# Substitutions in a nanobody against a transposase InsH domain

The target is the Transposase InsH N-terminal domain-containing protein from Eubacteriales.

Target sequence: MSFVPNDVNNEQLSLFDSFTGLTEREQRVLSKSWAKPFAEIIFPAIDETPFAALYSIKSSRPNTPVNVLVGASVLQQLTNQSDDEINESLLFDIRYQYALHTTSFQEQPLSDRSLGRFRARCNAYYDETGVDLLHDAVMSLL

Starting nanobody, numbered sequentially along the chain: QVQLVESGGGLVQPGRSLRLSCAASGYDISIFKMAWYRQAPGKQRELVASINSTGRTNYADSVKGRFTISRDNGKNTVYLQMNSLKPEDTAVYYCNVEIIDYWGQGTQVTVSS

Predicted starting complex, target first:
């Protein structure tokens, strides 16, 4: 069995999915948007493996999955949005949620500080090694 | 599915101009990087020009200063303005959505006396 039972005190909260709650018309409009090919081709192509180096000995794990952080950075580059703008888009725009595979999350995973902390961690790694993990990951997808 | 349809190719004399269009249907492509490639007979396909969603462009050295890529997101269309055409520009020109690797059928450009 690949799933975990829900909290005994809450009904179905862990089964929320904002895409399946859309009407058929809304699903069709979303499926014609840029979010569809992003979700199906770009997001799955994100390689999280190089980022393991950021979270080695004595490093904290990110609260947000690395593929979502990288995917948001790709979207940010594609759309020329600020951190605040991309955070609002993920919170309120189902196209962004669909593109980043977050329609099933109870809460959207990007906080105000998530991208900034992630970049700071990548910058520290660059200062030590000369390797720009985020730039390389984003540019390899662009 | 995205469908890309190129148009605007033809036979022209050296030194003349052509404008290629690439119309996309099926998906909104406004956030994606778009590119023109070309392939001459017996040669490998090569990048000609690219343009990202914010209008930043990149060009092959062989076409810099002569070709201009542009996009109109309201029409879901990308253009290639080709000035000062040379016989070496003779090729099939293809439109491409780079990050998701969708391609058009191509349009022939022939530059000949």
């Amino acid at each position: 069995m690949s799933f975990v039972p829900n909290d005994v005190n809450n009904e179905q909260l862990s089964l929320f999915d904002s895409f399946t709650g859309l009407t058929e018309r809304e699903q069709r409009v979303l499926s014609k948007s840029w979010a569809k090919p992003f979700a199906e081709i770009i997001f799955p192509a994100i390689d999280e493996t190089p980022f393991a180096a950021l979270y080695s000995i004595k490093s904290s794990r990110p609260n947000t999955p690395v593929n979502v952080l990288v995917g948001a950075s790709v979207l940010q580059q594609l759309t020329n949005q600020s951190d605040d703008e991309i955070n609002e888009s993920l919170l309120f725009d189902i196209r962004y949620q669909y593109a980043l595979h977050t329609t099933s999350f109870q809460e959207q995973p990007l906080s105000d500080r998530s991208l900034g902390r992630f970049r700071a961690r990548c910058n520290a790694y660059y200062d030590e090694t000369g390797v720009d993990l985020l730039h390389d990951a984003v540019m390899s997808l662009l | 599915q995205v469908q890309l349809v190129e148009s605007g190719g033809g036979l022209v004399q050296p030194g003349r101009s052509l404008r290629l269009s690439c119309a996309a249907s099926g998906y909104d492509i406004s956030i994606f990087k778009m590119a023109w490639y070309r392939q001459a007979p017996g040669k490998q396909r090569e990048l000609v020009a690219s343009i990202n969603s914010t209008g930043r462009t990149n060009y092959a050295d062989s076409v810099k200063g002569r070709f201009t890529i542009s996009r109109d997101n309201g029409k879901n269309t990308v253009y290639l303005q080709m000035n000062s055409l040379k016989p070496e520009d003779t090729a099939v020109y293809y439109c491409n959505v780079e990050i998701i690797d969708y391609w058009g059928q191509g349009t022939q450009v022939t530059v000949s006396s």

All structures here were predicted, and every statement about binding was computed from them rather than measured.

## F32P + T54S + I99F

With F32P + T54S + I99F, predicted binding was far weaker than for the starting design. The binder's Phe32, in CDR1, had rested against target Trp34, Pro37 and Ile42, and its Ile99, in CDR3, against Ile42, Leu141 and Leu142. Thr54, in CDR2, had only grazed target Asn80. The variant had no reliable pose. Proline removes the aromatic ring and constrains the backbone, a plausible cause, but no substitution was isolated.

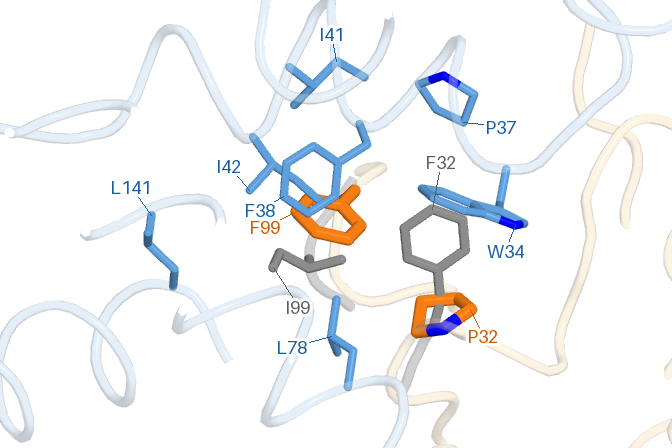
I99F and F32P overlaid on the earlier pose, with old side chains in gray, new ones in orange and target residues, including Trp34, Pro37 and Ile42, in blue. Only one of the repeated predictions is pictured each time, with dashes for its possible hydrogen bonds; the text counts only contacts that most of the models share.

## I31K

I31K made the nanobody much less likely to bind, by the model. Its CDR1 residue Ile31 had packed against target Trp34 and Thr79, and with lysine no dependable placement emerged. A charged amine is costly to bury, so it probably suited this largely nonpolar spot poorly.

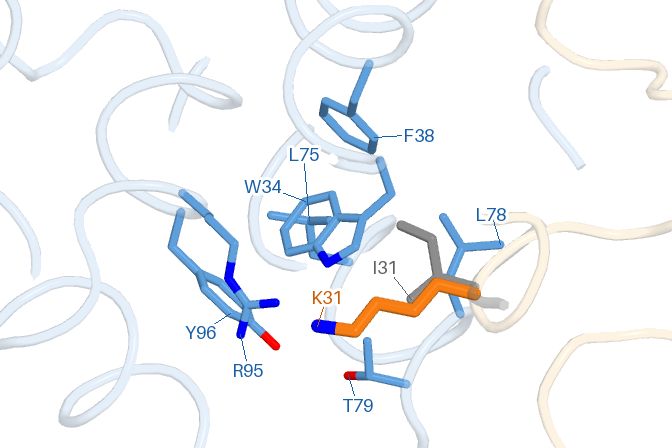
I31K overlaid on the earlier pose, near target Trp34, Leu78 and Thr79.

## Y27F + F32D + S53F

The modelled interface deteriorated sharply with Y27F + F32D + S53F. In the binder, Tyr27 of CDR1 had lain against target Ser31, Lys32, Lys36 and Pro37, while Ser53 of CDR2 had hydrogen-bonded to the backbone of target Leu78. The complex was now uncertain. Losing that bond, or putting a charge in place of Phe32's ring, could each have been responsible.

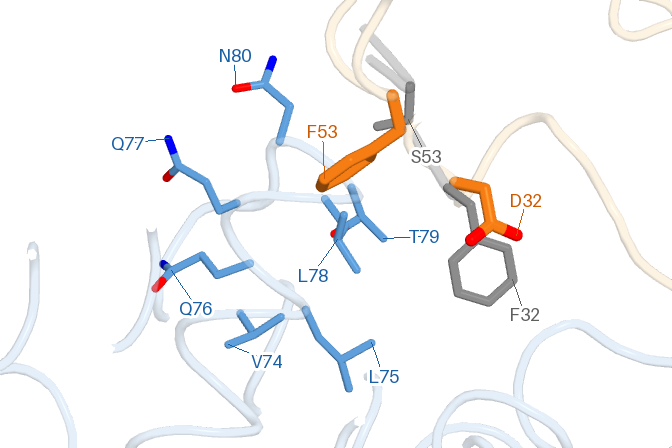
S53F and F32D overlaid on the earlier pose, with target Gln77, Leu78 and Thr79.

## I31F

I31F was expected to reduce affinity greatly. The model could not settle on a pose, although phenylalanine is hydrophobic like the isoleucine it replaced. This suggests that the space beside target Trp34 and Thr79 selects for shape as well as nonpolar character.

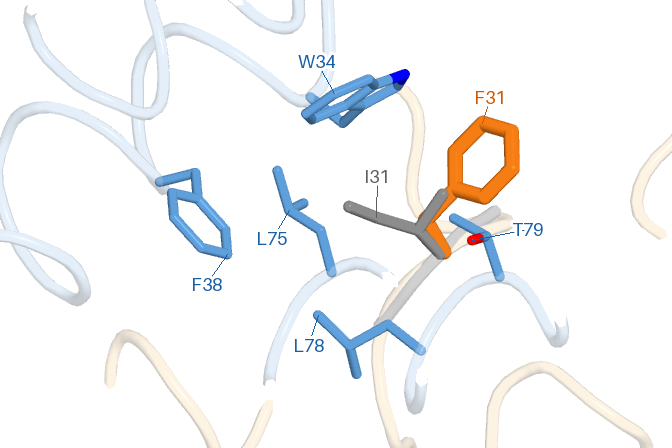
I31F overlaid on the earlier pose, near target Trp34, Phe38 and Thr79.

## I31W + I99F + I100N

For I31W + I99F + I100N, predicted binding was much weaker. The binder's Ile100, in CDR3, had covered target Pro37, Ile41 and Ile42, a nonpolar helical surface with little to offer an asparagine. The other two substitutions replaced packed isoleucines with bulky rings. Any of the three might explain the absence of a credible pose.

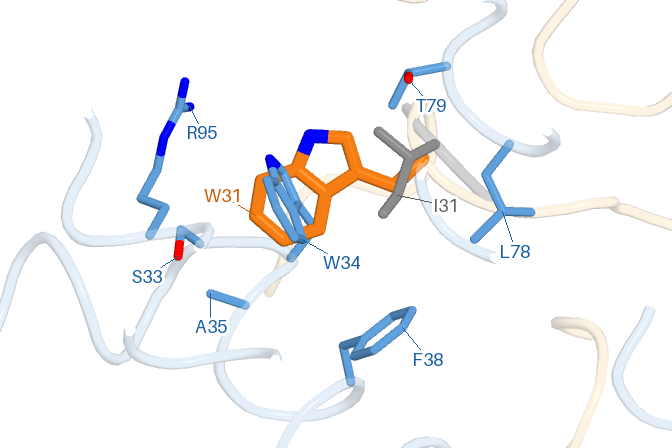
I31W overlaid on the earlier pose, near target Trp34, Phe38 and Leu78.

## T54V

The modelled interface improved with T54V. The binder's Thr54 had only brushed Asn80, in a target loop, whereas valine packed against it. Valine has nearly the same shape as threonine, with a methyl in place of the hydroxyl, so the gain probably came from closer packing without extra bulk. This variant became the best design so far.

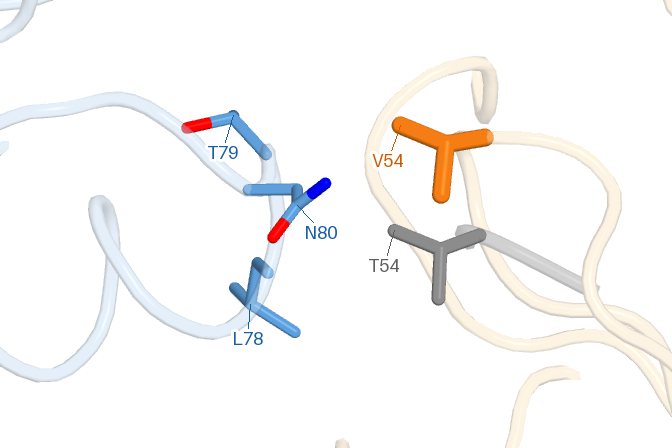
T54V beside target Leu78, Thr79 and Asn80.

## S53A

Against the new best design so far, S53A was expected to reduce affinity. The binder's serine had hydrogen-bonded to the backbone of target Leu78, but alanine made only glancing contact there. Since the two differ by a single hydroxyl, the lost bond is the likely explanation.

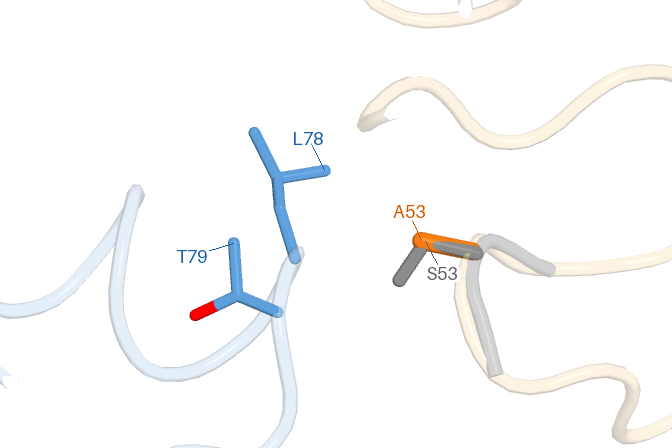
S53A beside target Leu78 and Thr79.

## Y27S + I31A + S53G

Y27S + I31A + S53G left the nanobody far less likely to bind, by the model, and its position on the target became doubtful. All three binder side chains shrank. That removed the ring lying on target Lys32, Lys36 and Pro37, most of the group touching Trp34 and Thr79, and the hydroxyl bonded to Leu78. The losses may well have added up.

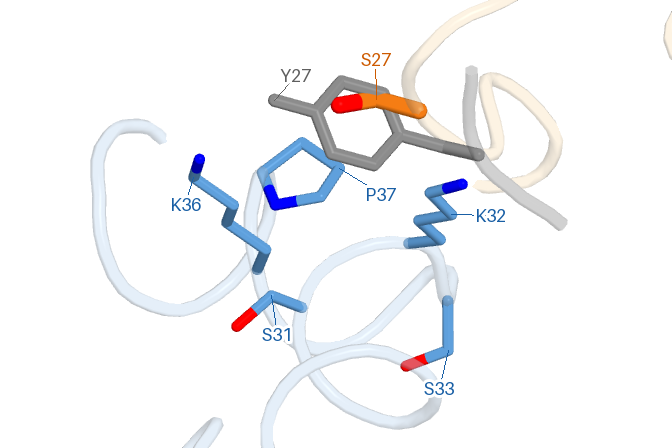
Y27S with target Lys32, Lys36 and Pro37.

## I99V + I100Y + Y102L

Predicted binding fell steeply with I99V + I100Y + Y102L, all in CDR3. The binder's Ile99 had reached target Ile42, Leu78, Leu141 and Leu142, Ile100 had sat on Pro37, Ile41 and Ile42, and Tyr102 had skimmed Ile41. No trustworthy pose remained. Shortening one isoleucine while enlarging its neighbour may have spoiled the fit to this hydrophobic patch.

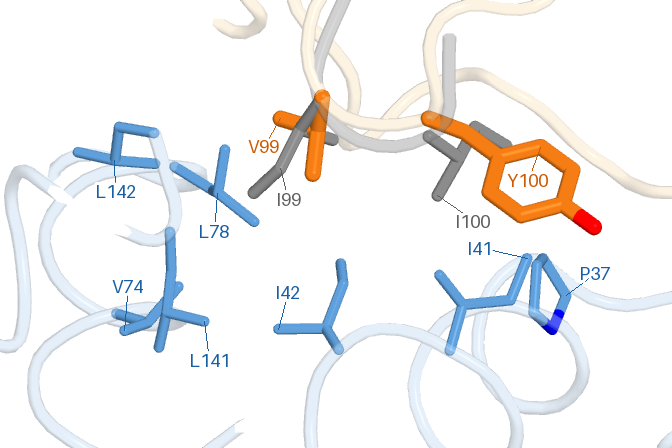
I99V and I100Y overlaid on the earlier pose, near target Ile41, Ile42 and Leu141.

## I100L

I100L was expected to enhance affinity. The binder's new leucine touched the same target residues as isoleucine had, Pro37, Ile41 and Ile42, so the contacts alone did not explain the gain. Leucine branches one carbon farther from the backbone and perhaps fitted the helix surface more comfortably. It joined Val54 in the best design so far.

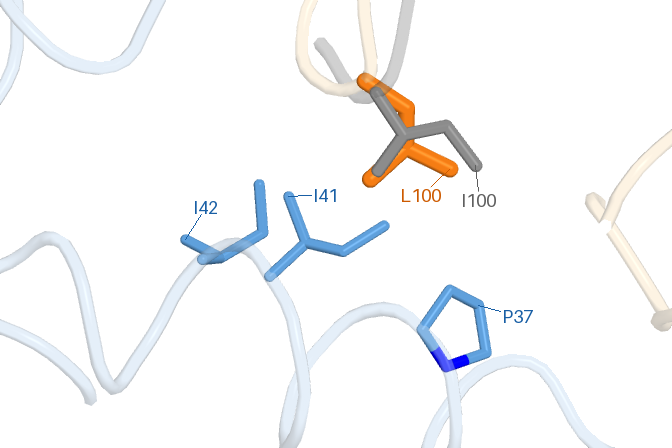
I100L beside target Pro37, Ile41 and Ile42.

## I29F

With I29F, the modelled interface deteriorated severely. The binder's Ile29 had made no persistent contact with the target, yet the variant lacked a convincing pose. An indirect effect on the shape of CDR1 is possible, but the contacts offered no explanation.

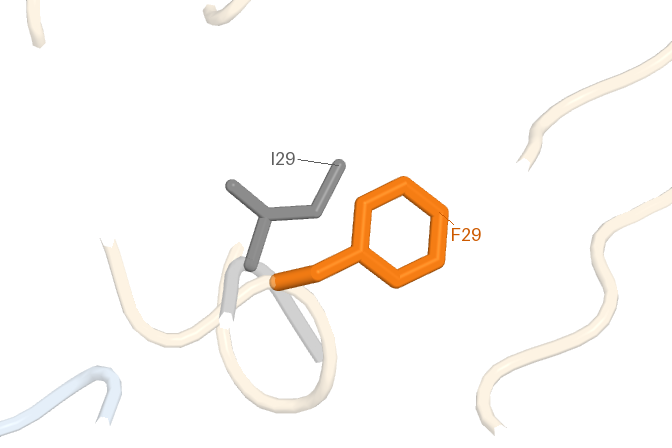
I29F overlaid on the earlier pose, with no target residue close enough to be drawn.

## I29F + K33V + N58D

Predicted binding was stronger with I29F + K33V + N58D. None of these binder positions, two in CDR1 and one in CDR2, held a lasting target contact before or after. Elsewhere, however, the binder's Ile31 gained packing against target Leu78, and Phe32 against Phe38, suggesting that CDR1 had seated differently.

Because I29F alone had fared badly, K33V, N58D or both evidently changed the outcome, though their roles could not be separated. All three were carried into the best design so far.

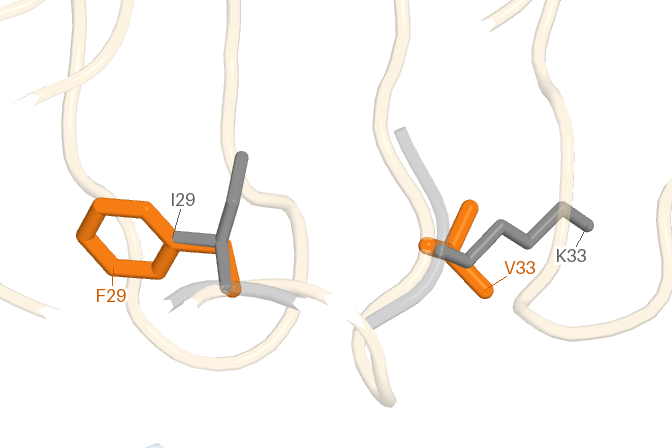
I29F and K33V, with no target residue close enough to be drawn.

## I31M + S53D + L100P

I31M + S53D + L100P was expected to reduce affinity substantially, and the pose became unreliable. Flexible methionine replaced the binder's Ile31 against target Trp34, Leu78 and Thr79. Aspartate, normally unable to donate a hydrogen bond, replaced the serine bonded to the target's Leu78 backbone. Proline removed the leucine covering target Pro37, Ile41 and Ile42. Each was a plausible liability.

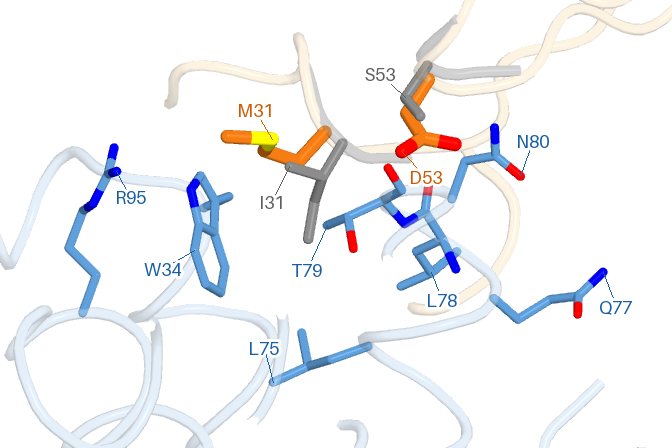
I31M and S53D overlaid on the earlier pose, near target Trp34, Leu78 and Thr79.

## G26T + D28Y + I99T

By the model, G26T + D28Y + I99T was far less likely to bind. The nanobody adopted a different pose, and position 26 lost its faint contact with target Lys32. In CDR1, Asp28 had formed backbone-to-backbone hydrogen bonds with target Lys32 and Trp34 and touched Ser33; Tyr28 instead lay on Pro37, Phe38 and Ile42.

The binder's Thr99 left target Ile42 and Leu142, hydrogen-bonding with Gln77 and packing against Gln77 and Asn80. These new contacts apparently did not compensate for the original arrangement.

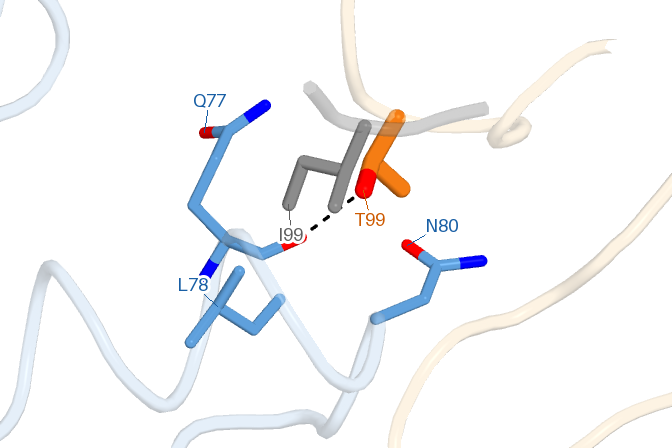
I99T near target Gln77, Leu78 and Asn80, with the old binder overlaid on the new pose.

## R56N

R56N left predicted binding essentially unchanged. Neither arginine nor asparagine at this CDR2 position engaged the target consistently, which probably explains why removing a positive charge mattered so little. The best design so far kept Arg56.

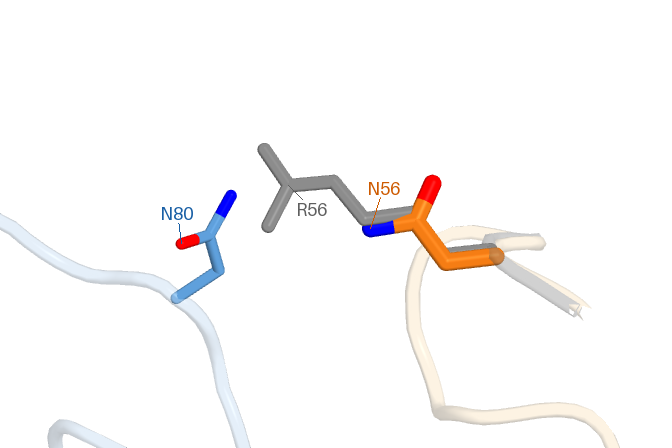
R56N with target Asn80.

## D28T + S53A + L100I

The modelled interface deteriorated greatly under D28T + S53A + L100I, with no well-defined pose. Two substitutions repeated known disadvantages: the binder's Ala53 could not supply the hydroxyl bond to target Leu78, and Ile100 reversed an earlier gain. Threonine might also have disturbed the backbone pairing of binder position 28 with target Lys32 and Trp34, but it was not tested alone.

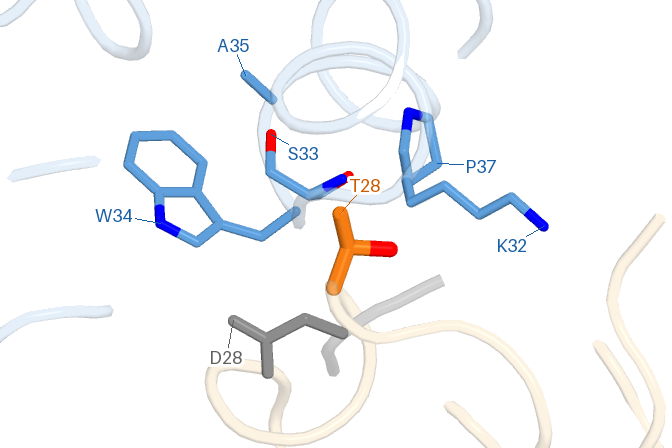
D28T overlaid on the earlier pose, near target Lys32, Ser33 and Trp34.

## F32Y

F32Y gave far weaker predicted binding. The binder's Phe32 had by now nestled among target Trp34, Phe38 and Leu78, and with tyrosine the model found no secure placement. The only addition was a hydroxyl, which probably lacked room or a hydrogen-bonding partner among these hydrophobic side chains.

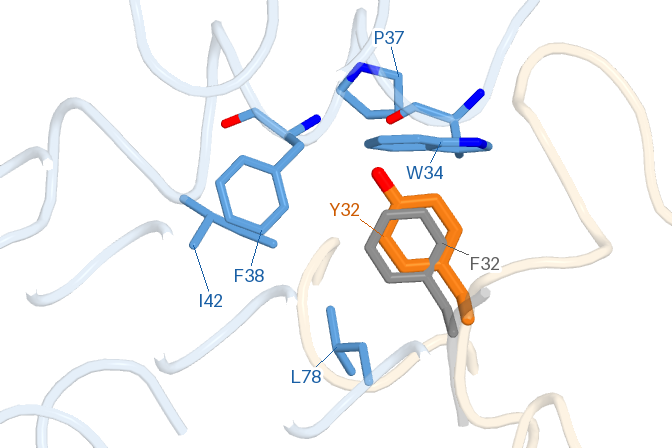
F32Y overlaid on the earlier pose, near target Trp34, Phe38 and Leu78.

## I31S

I31S made binding much less likely, by the model, and left the pose unresolved. Small, polar serine presumably could not replace the packing of the binder's Ile31 against target Trp34, Leu78 and Thr79. Together with the lysine and phenylalanine variants, this pointed to a need for a medium-sized aliphatic side chain.

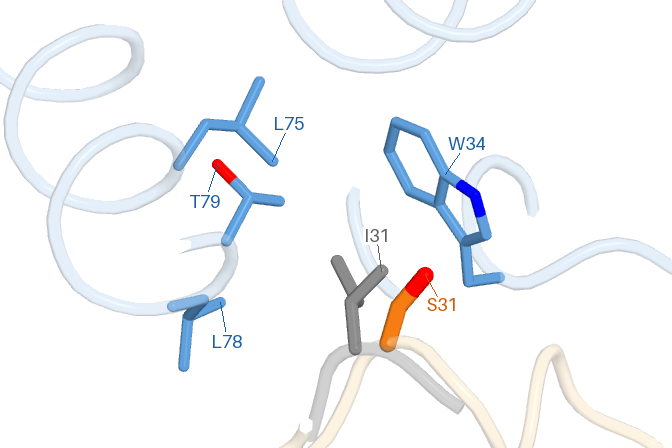
I31S overlaid on the earlier pose, near target Trp34, Leu78 and Thr79.

## The final design

The best design overall carried I29F + K33V + T54V + N58D + I100L. Its predicted binding was far stronger than that of the starting nanobody, and its interface was modelled with confidence.

Final sequence: QVQLVESGGGLVQPGRSLRLSCAASGYDFSIFVMAWYRQAPGKQRELVASINSVGRTDYADSVKGRFTISRDNGKNTVYLQMNSLKPEDTAVYYCNVEILDYWGQGTQVTVSS

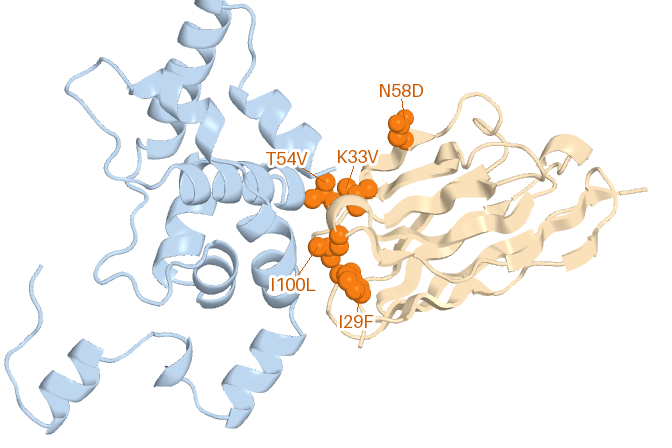
The whole final complex, with the target in pale blue, the binder in pale orange and side chains that differ from the start as orange spheres.

## What this target wants from a binder

The predictions favor closely fitted hydrophobic side chains on the target's helical surface. In CDR1, that means isoleucine at 31 against target Trp34, Leu78 and Thr79, and phenylalanine at 32 against Trp34, Phe38 and Leu78. In CDR3, leucine is preferred to isoleucine at 100, over target Pro37, Ile41 and Ile42. In CDR2, the predictions favor serine at 53, bonded to the target's Leu78 backbone, and valine at 54 against Asn80.

The binder's Tyr27 on target Lys32, Lys36 and Pro37, the Asp28 backbone paired with Lys32 and Trp34, and Ile99 on Ile42 and Leu142 complete the interface. They appear worth retaining, although none was changed alone. Binder Phe29, Val33 and Asp58 are supported only as a set.

The predictions argue against a charged, small polar or aromatic side chain at binder position 31, an added hydroxyl at 32, loss of the hydroxyl at 53, and Phe29 without its accompanying substitutions.